# Substitutions in a minibinder against ribosomal protein bS6

The target is the bacterial small ribosomal subunit protein bS6.

Target sequence: MRRYETILIVRPNVGDDDIAAIVERLSAIITNDSGTVIRVDRWGLKKLAYLIKKENQGNYVYVDYAGQPAAVTELERILRIDDRVLKYMTVKQADDCDPVALLAEAAAKQSAATAEAVAPIDEDAEPTEEMETDSE

Starting minibinder sequence: GAREIFRAILKEFRRARRDGASFRELVMLAVQMYIVVEDDPKYARIKRYLKRKVRAASREDADEMDRMLDAIERILNQ

A model of the two together, with the target as the first chain:
Amino acid sequence: MRRYETILIVRPNVGDDDIAAIVERLSAIITNDSGTVIRVDRWGLKKLAYLIKKENQGNYVYVDYAGQPAAVTELERILRIDDRVLKYMTVKQADDCDPVALLAEAAAKQSAATAEAVAPIDEDAEPTEEMETDSE
Amino acid sequence: GAREIFRAILKEFRRARRDGASFRELVMLAVQMYIVVEDDPKYARIKRYLKRKVRAASREDADEMDRMLDAIERILNQ
């Protein structure tokens, strides 16, 4: 299994339930190809450096996962055609990973990174976004 | 055009780094720069540079920066 990170930027007017639905769809693609979703972080609504599809803000979602290149190809295809997704980028972190060990590490951090209303700590990192994950 | 957009994002990236921006903020800007140049072969050197910056922003080390750049390149070449 290779380790990947995918970052997607979602339109500012897309609500939390719709973002969760996008993440669930990506998660299904990963797990249906025998992959493992390690962690999902919502980095929150951020100002964009320029307009993307007429939006000046976007919701950043970070997904850390183990999988094969075929799953990456398919999830990027789905993101490419989804009008709610402004942009995305995938980075391979490792050629091999231990999903069990990575899940154990993520479980220790997962409550801090959950998309739920969160996060006394994020006031330092994200000055204007209300729903920044505490990430800790 | 793409060049003007890229320069605007790069200017913001330099400002943010100078101001001590977090890993998340630097990655967010790097993603925007990467998307602007994604399909233009004349920007191939810039894509390599962006891959190095994304990985170095991890703050773990320069080697992690190189691994992220390599991973992006492998995905693009698949």

Every structure and outcome below is a computational prediction, not an experimental measurement.

## Round 1

Predicted binding with M28→F/Q32→N worsens. In the starting design, which remains the baseline, M28 on binder helix 2 lies against target W43, K46 and Y60. Binder Q32 hydrogen-bonds to target Y60 and the A49 backbone. Asparagine may be too short for those bonds, and a rigid phenyl ring may fit less easily than methionine.

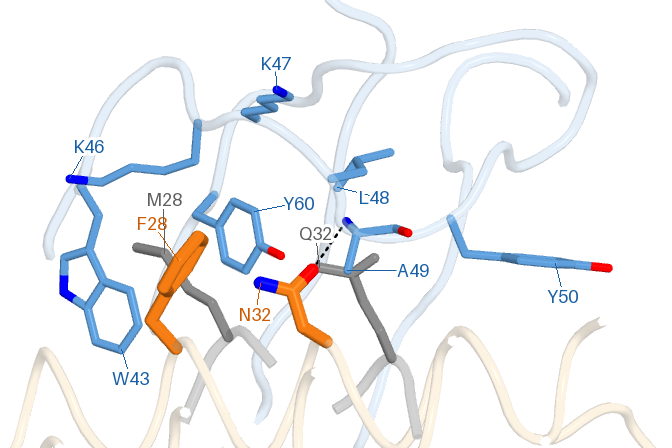
M28→F/Q32→N near target W43, K46, A49 and Y60, with old side chains in gray, new ones in orange and target residues in blue. The close-ups each come from a single predicted structure, whose polar contacts are dashed; the discussion ignores those that don't recur across predictions.

## Round 2

For the E12→S/I72→E variant, the computed strength of binding shrinks. Neither original residue contacts the target consistently, so the interface offers no direct explanation. A charge in place of hydrophobic I72, on helix 4, might disturb the binder's own fold.

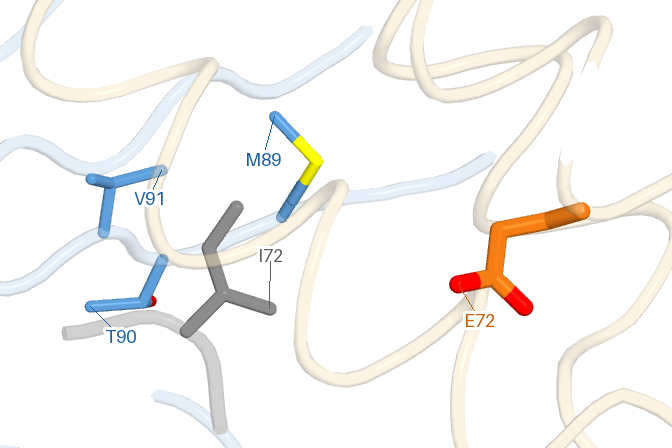
I72→E superimposed on the baseline pose, with target M89, T90 and V91.

## Round 3

Q32→E/I35→L is expected to improve binding, and the variant becomes the baseline. Binder E32, similar in shape to glutamine, keeps the hydrogen bonds to target Y60 and the A49 backbone, and its carboxylate may accept them more strongly. Binder L35 rests on target K87, as isoleucine does. Elsewhere, the binder's V36 backbone gains a hydrogen bond to target Y50, and its K51 reaches target M89. Either substitution could be responsible.

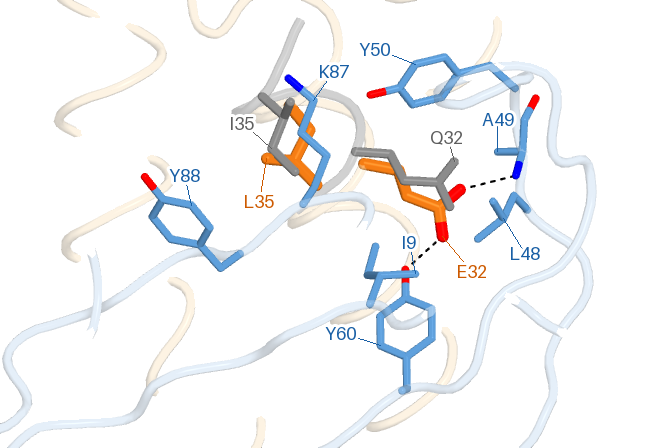
Q32→E/I35→L with target L48, A49, Y50, Y60 and K87.

## Round 4

Per the model, M28→I/S58→R probably lowers affinity for the target, and the baseline stands. Binder M28 contacts the target's W43 patch, while S58, on helix 3, hydrogen-bonds to target E5 and Q93. Arginine may be too large for serine's place, but the variant has no reliable pose and the two effects cannot be separated.

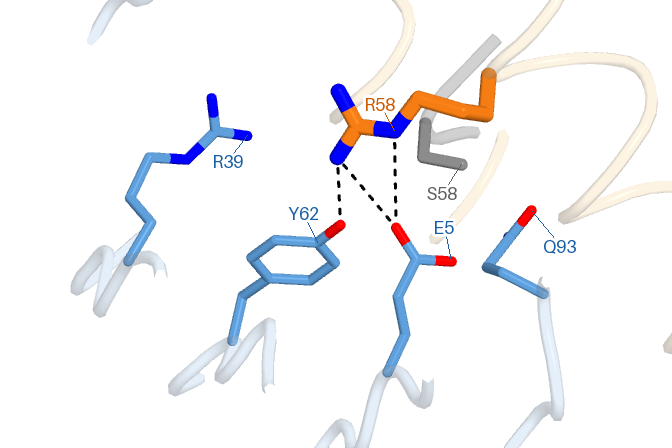
S58→R with target E5, R39, Y62 and Q93.

## Round 5

The E32→L/E38→D/R59→L variant's modelled grip on the target is far looser than before. In the baseline, binder E32 hydrogen-bonds to target A49 and Y60, binder E38 forms a salt bridge with target K87, and binder R59 hydrogen-bonds to target Q93. Leucine side chains cannot make such bonds and aspartate has less reach, so several polar anchors are plausibly lost together.

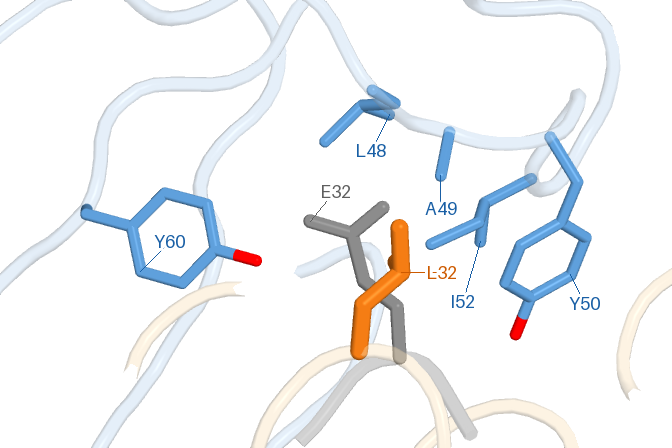
E32→L overlaid on the baseline pose, near target L48, A49, Y50 and Y60.

## Round 6

Versus the baseline, the E32→R/E38→I/R55→Y variant is predicted to be much the weaker binder. Arginine at binder position 32 puts a hydrogen-bond donor where the target's A49 backbone probably needs an acceptor. Isoleucine at 38 cannot form the salt bridge to target K87, and tyrosine replaces an arginine lying against target Q93. All three may contribute.

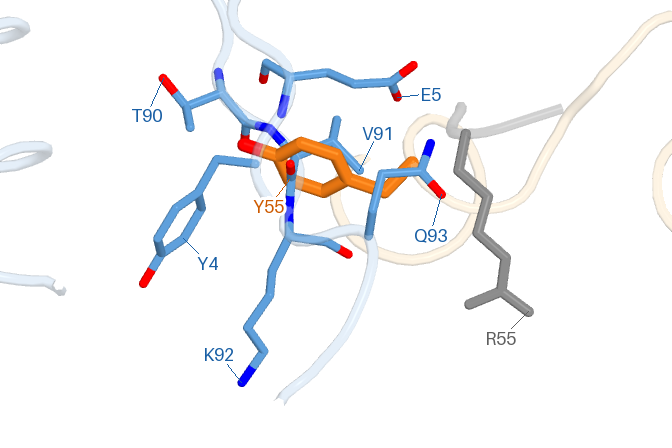
R55→Y placed on the baseline pose, beside target V91, K92 and Q93.

## Round 7

Computed binding with Y34→W/V54→W/R59→Y worsens sharply. Binder Y34 and V54 both rest on target M89, and V54 also meets target V91. Two tryptophans may overcrowd this strand surface, while tyrosine may not reproduce binder R59's hydrogen bond to target Q93. No dependable pose is available to check either idea.

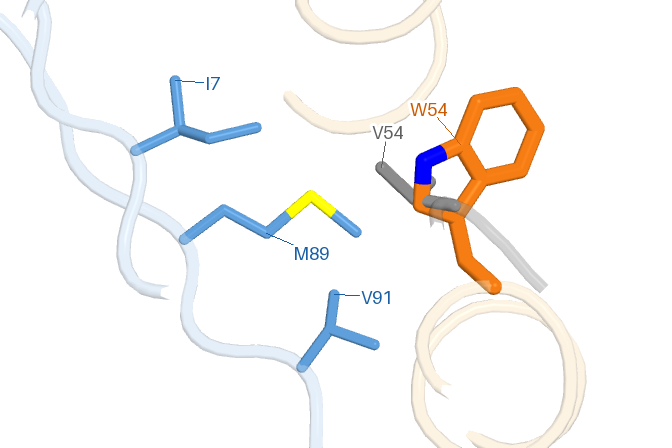
V54→W superimposed on the baseline pose, with target I7, M89 and V91.

## Round 8

For the M28→L/L29→W/R55→S variant, the predicted strength of binding shrinks greatly. Binder L29 only grazes target A49, and there may be little room for tryptophan. Serine is probably too short to keep binder R55's contact with target Q93, and leucine may fit target W43, K46 and Y60 less well than methionine.

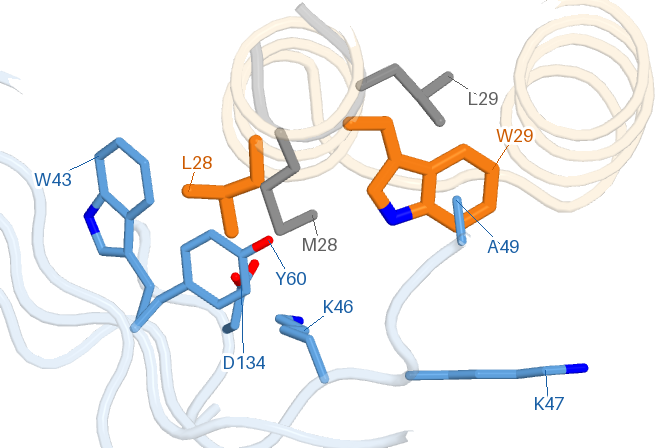
M28→L/L29→W with target W43, K46, A49 and Y60.

## Round 9

M28→E/E32→Q/K51→E is expected to weaken binding. Glutamine at binder position 32 makes the same side-chain hydrogen bonds in the starting design, so the new glutamates are likelier causes. One would bring a carboxylate against the target's aromatic W43 and Y60. The other replaces a lysine that lies on target M89 and V91, both nonpolar.

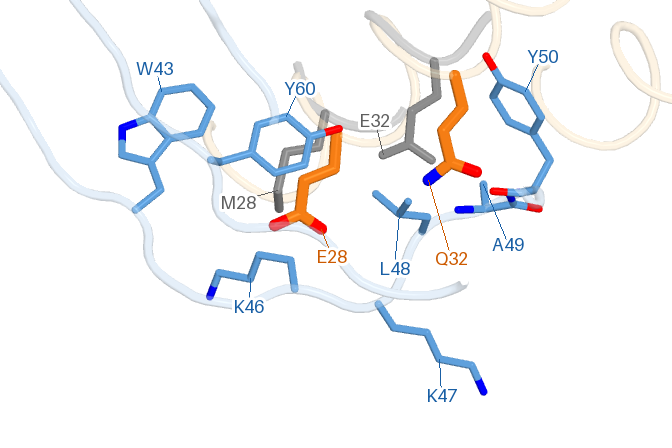
M28→E/E32→Q overlaid on the baseline pose, near target W43, K46, A49 and Y60.

## Round 10

Per the model, L29→W/V54→N/S58→A probably lowers affinity substantially, leaving the round 3 design as the baseline. Asparagine would set a polar amide against target M89 and V91, and alanine lacks the hydroxyl that links binder S58 to target E5 and Q93. These changes could explain the loss, as could the bulk of binder W29.

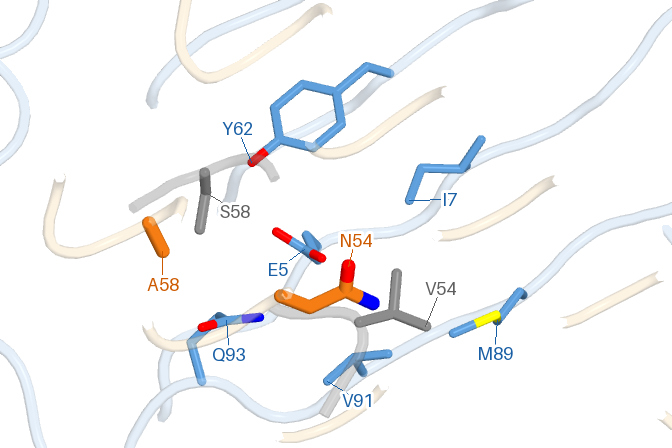
V54→N/S58→A with target E5, M89, V91 and Q93.

## Round 11

The I9→V/E12→M/M28→I variant's predicted grip is far tighter than before, and all three substitutions are carried forward. On binder helix 1, M12 reaches target A49, whereas glutamate has no steady partner. Binder V9 keeps target A49 and adds Y50, and binder I28 covers target W43, K46 and Y60 as methionine does. The binder's E32 backbone gains a hydrogen bond to target Y50, while its K51 loses target V91.

Wider nonpolar coverage of the target loop is a plausible cause, although no substitution is isolated. Since I28 is accommodated here, S58→R becomes the likelier cause of the loss in round 4.

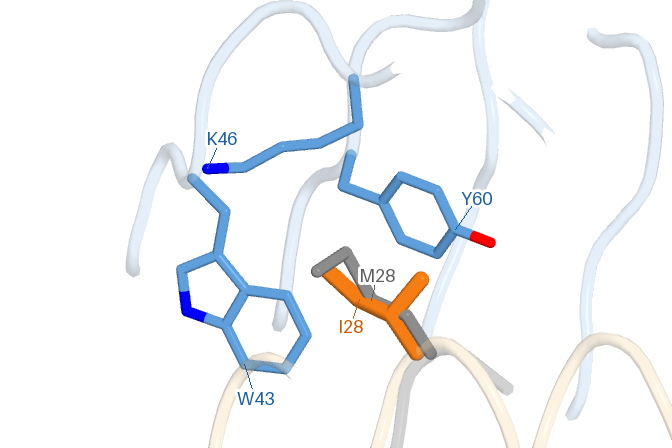
M28→I with target W43, K46 and Y60.

## Round 12

Versus the baseline, the V27→T/V36→L/M68→A variant is predicted to be the stronger binder, and it becomes the new baseline. Binder T27, close to valine in shape, stays against target W43. Binder L36 retains both the packing and the backbone hydrogen bond with target Y50, although binder V9 loses touch with that ring. Position 68 makes no steady target contact in either form. The larger leucine may cover the tyrosine better, but the contacts do not clearly explain the gain.

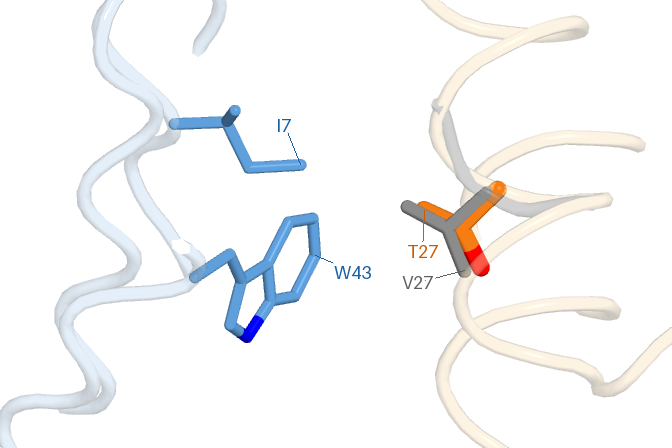
V27→T with target I7 and W43.

## Round 13

Modelled binding with R17→H/K51→E worsens markedly. Binder position 17 has no consistent target contact before or after. Binder K51 lies against target M89, whereas E51 only brushes M89 and V91. As in round 9, lysine's longer hydrocarbon stem may suit this nonpolar surface better, though an indirect effect of the histidine remains possible.

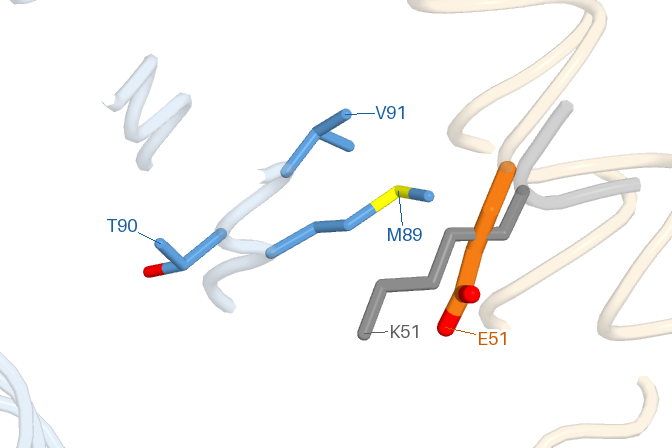
K51→E with target M89, T90 and V91.

## Round 14

For the L36→A/S58→R/L69→I variant, the computed strength of binding shrinks steeply. Binder R58 exchanges serine's hydrogen bond to target E5 for a salt bridge and hydrogen-bonds to target Y62, but it also approaches the positively charged target R39. Binder A36 keeps its contacts with target Y50 using a much smaller side chain, and binder V9 regains that ring. Position 69 stays out of steady contact. Charge repulsion and thinner packing may outweigh the new bonds.

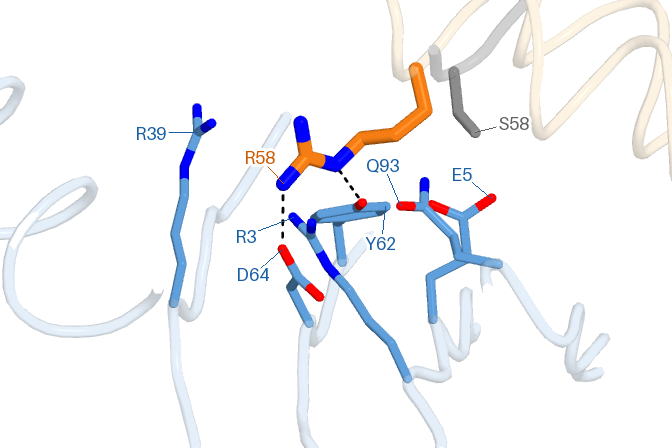
S58→R with target E5, R39, Y62 and D64.

## Round 15

L36→A/V37→I/S58→R is expected to weaken binding greatly. Here binder R58 forms salt bridges with target E5 and D64 and a hydrogen bond with Y62, yet sits near the like charge of target R3. Binder R55 loses target V91, binder A36 still meets target Y50, and position 37 has no steady partner. The L36→A/S58→R pair shared with round 14 is the probable cause, and added salt bridges evidently do not guarantee a better prediction.

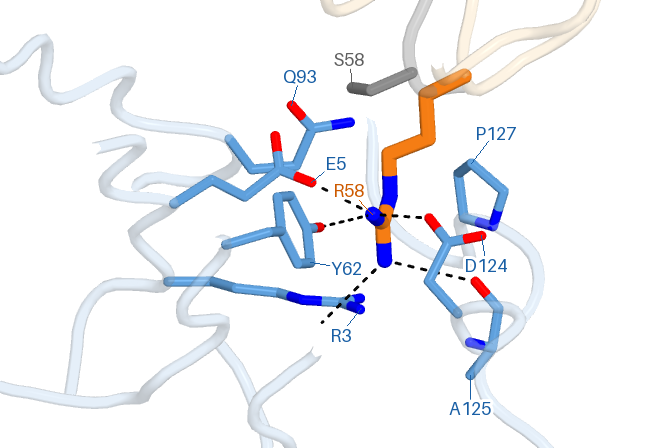
S58→R with the baseline binder overlaid on the variant's pose, near target R3, E5, Y62 and Q93.

## Round 16

Per the model, I5→L/I28→L/L36→F probably lowers affinity by a wide margin. Binder I5 and L36 both contact target Y50, and binder I28 sits on target W43, K46 and Y60. All three positions remain hydrophobic, which points to shape: altered branching or a bulky ring may spoil the fit. The variant cannot be placed reliably, so this remains an inference.

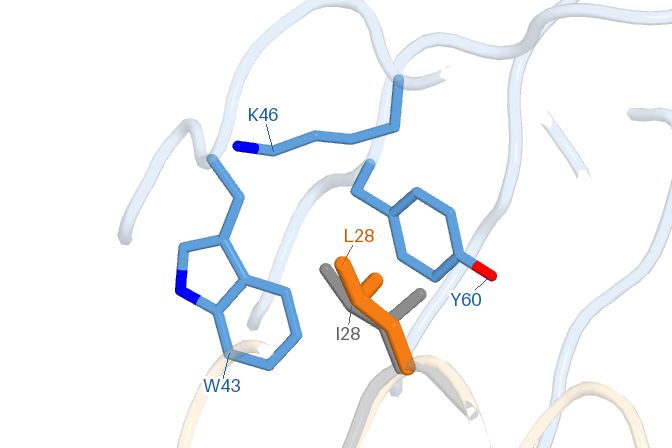
I28→L superimposed on the baseline pose, with target W43, K46 and Y60.

## Final design and target preferences

The best design is that of round 12, predicted to bind far better than the start. It carries I9→V/E12→M/V27→T/M28→I/Q32→E/I35→L/V36→L/M68→A.

Final sequence: GAREIFRAVLKMFRRARRDGASFRELTILAVEMYLLVEDDPKYARIKRYLKRKVRAASREDADEMDRALDAIERILNQ

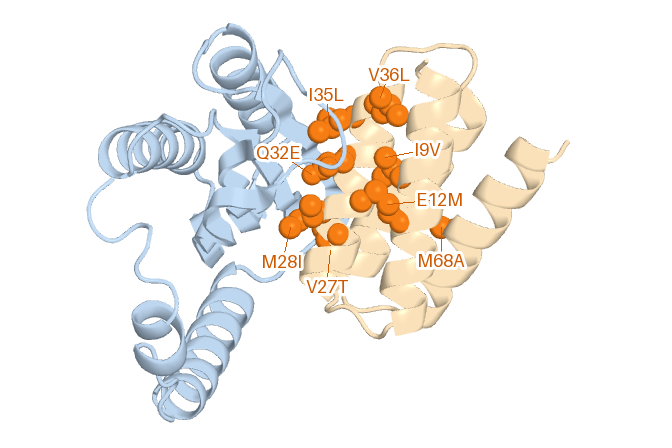
The final complex, with the target in pale blue, the binder in pale orange and side chains that differ from the start as orange spheres.

Because substitutions are always tested in groups, preferences at single positions are inferred. Around the target's L48–Y50 loop, the predictions favor nonpolar binder residues (I5, V9, M12 and L36) and a hydrogen-bond acceptor of glutamate's length at position 32, reaching target Y60 and the A49 backbone.

On the target's strands, they favor close packing without added bulk. Binder R24, T27 and I28 cover target W43, while binder V31, Y34, K51 and V54 cover the patch formed by target I7, M89 and V91. Binder L35 rests on target K87, which also forms a salt bridge with binder E38. The small, polar binder S58 hydrogen-bonds to target E5, and binder R59 to target Q93.

The predictions disfavor variants with asparagine, leucine or arginine at binder position 32, glutamate at 28 or 51, leucine at 28, alanine at 36, or arginine at 58. They also disfavor those that add large aromatic side chains at 28, 29, 36 or 54, or give up the polar anchors at 38, 58 and 59.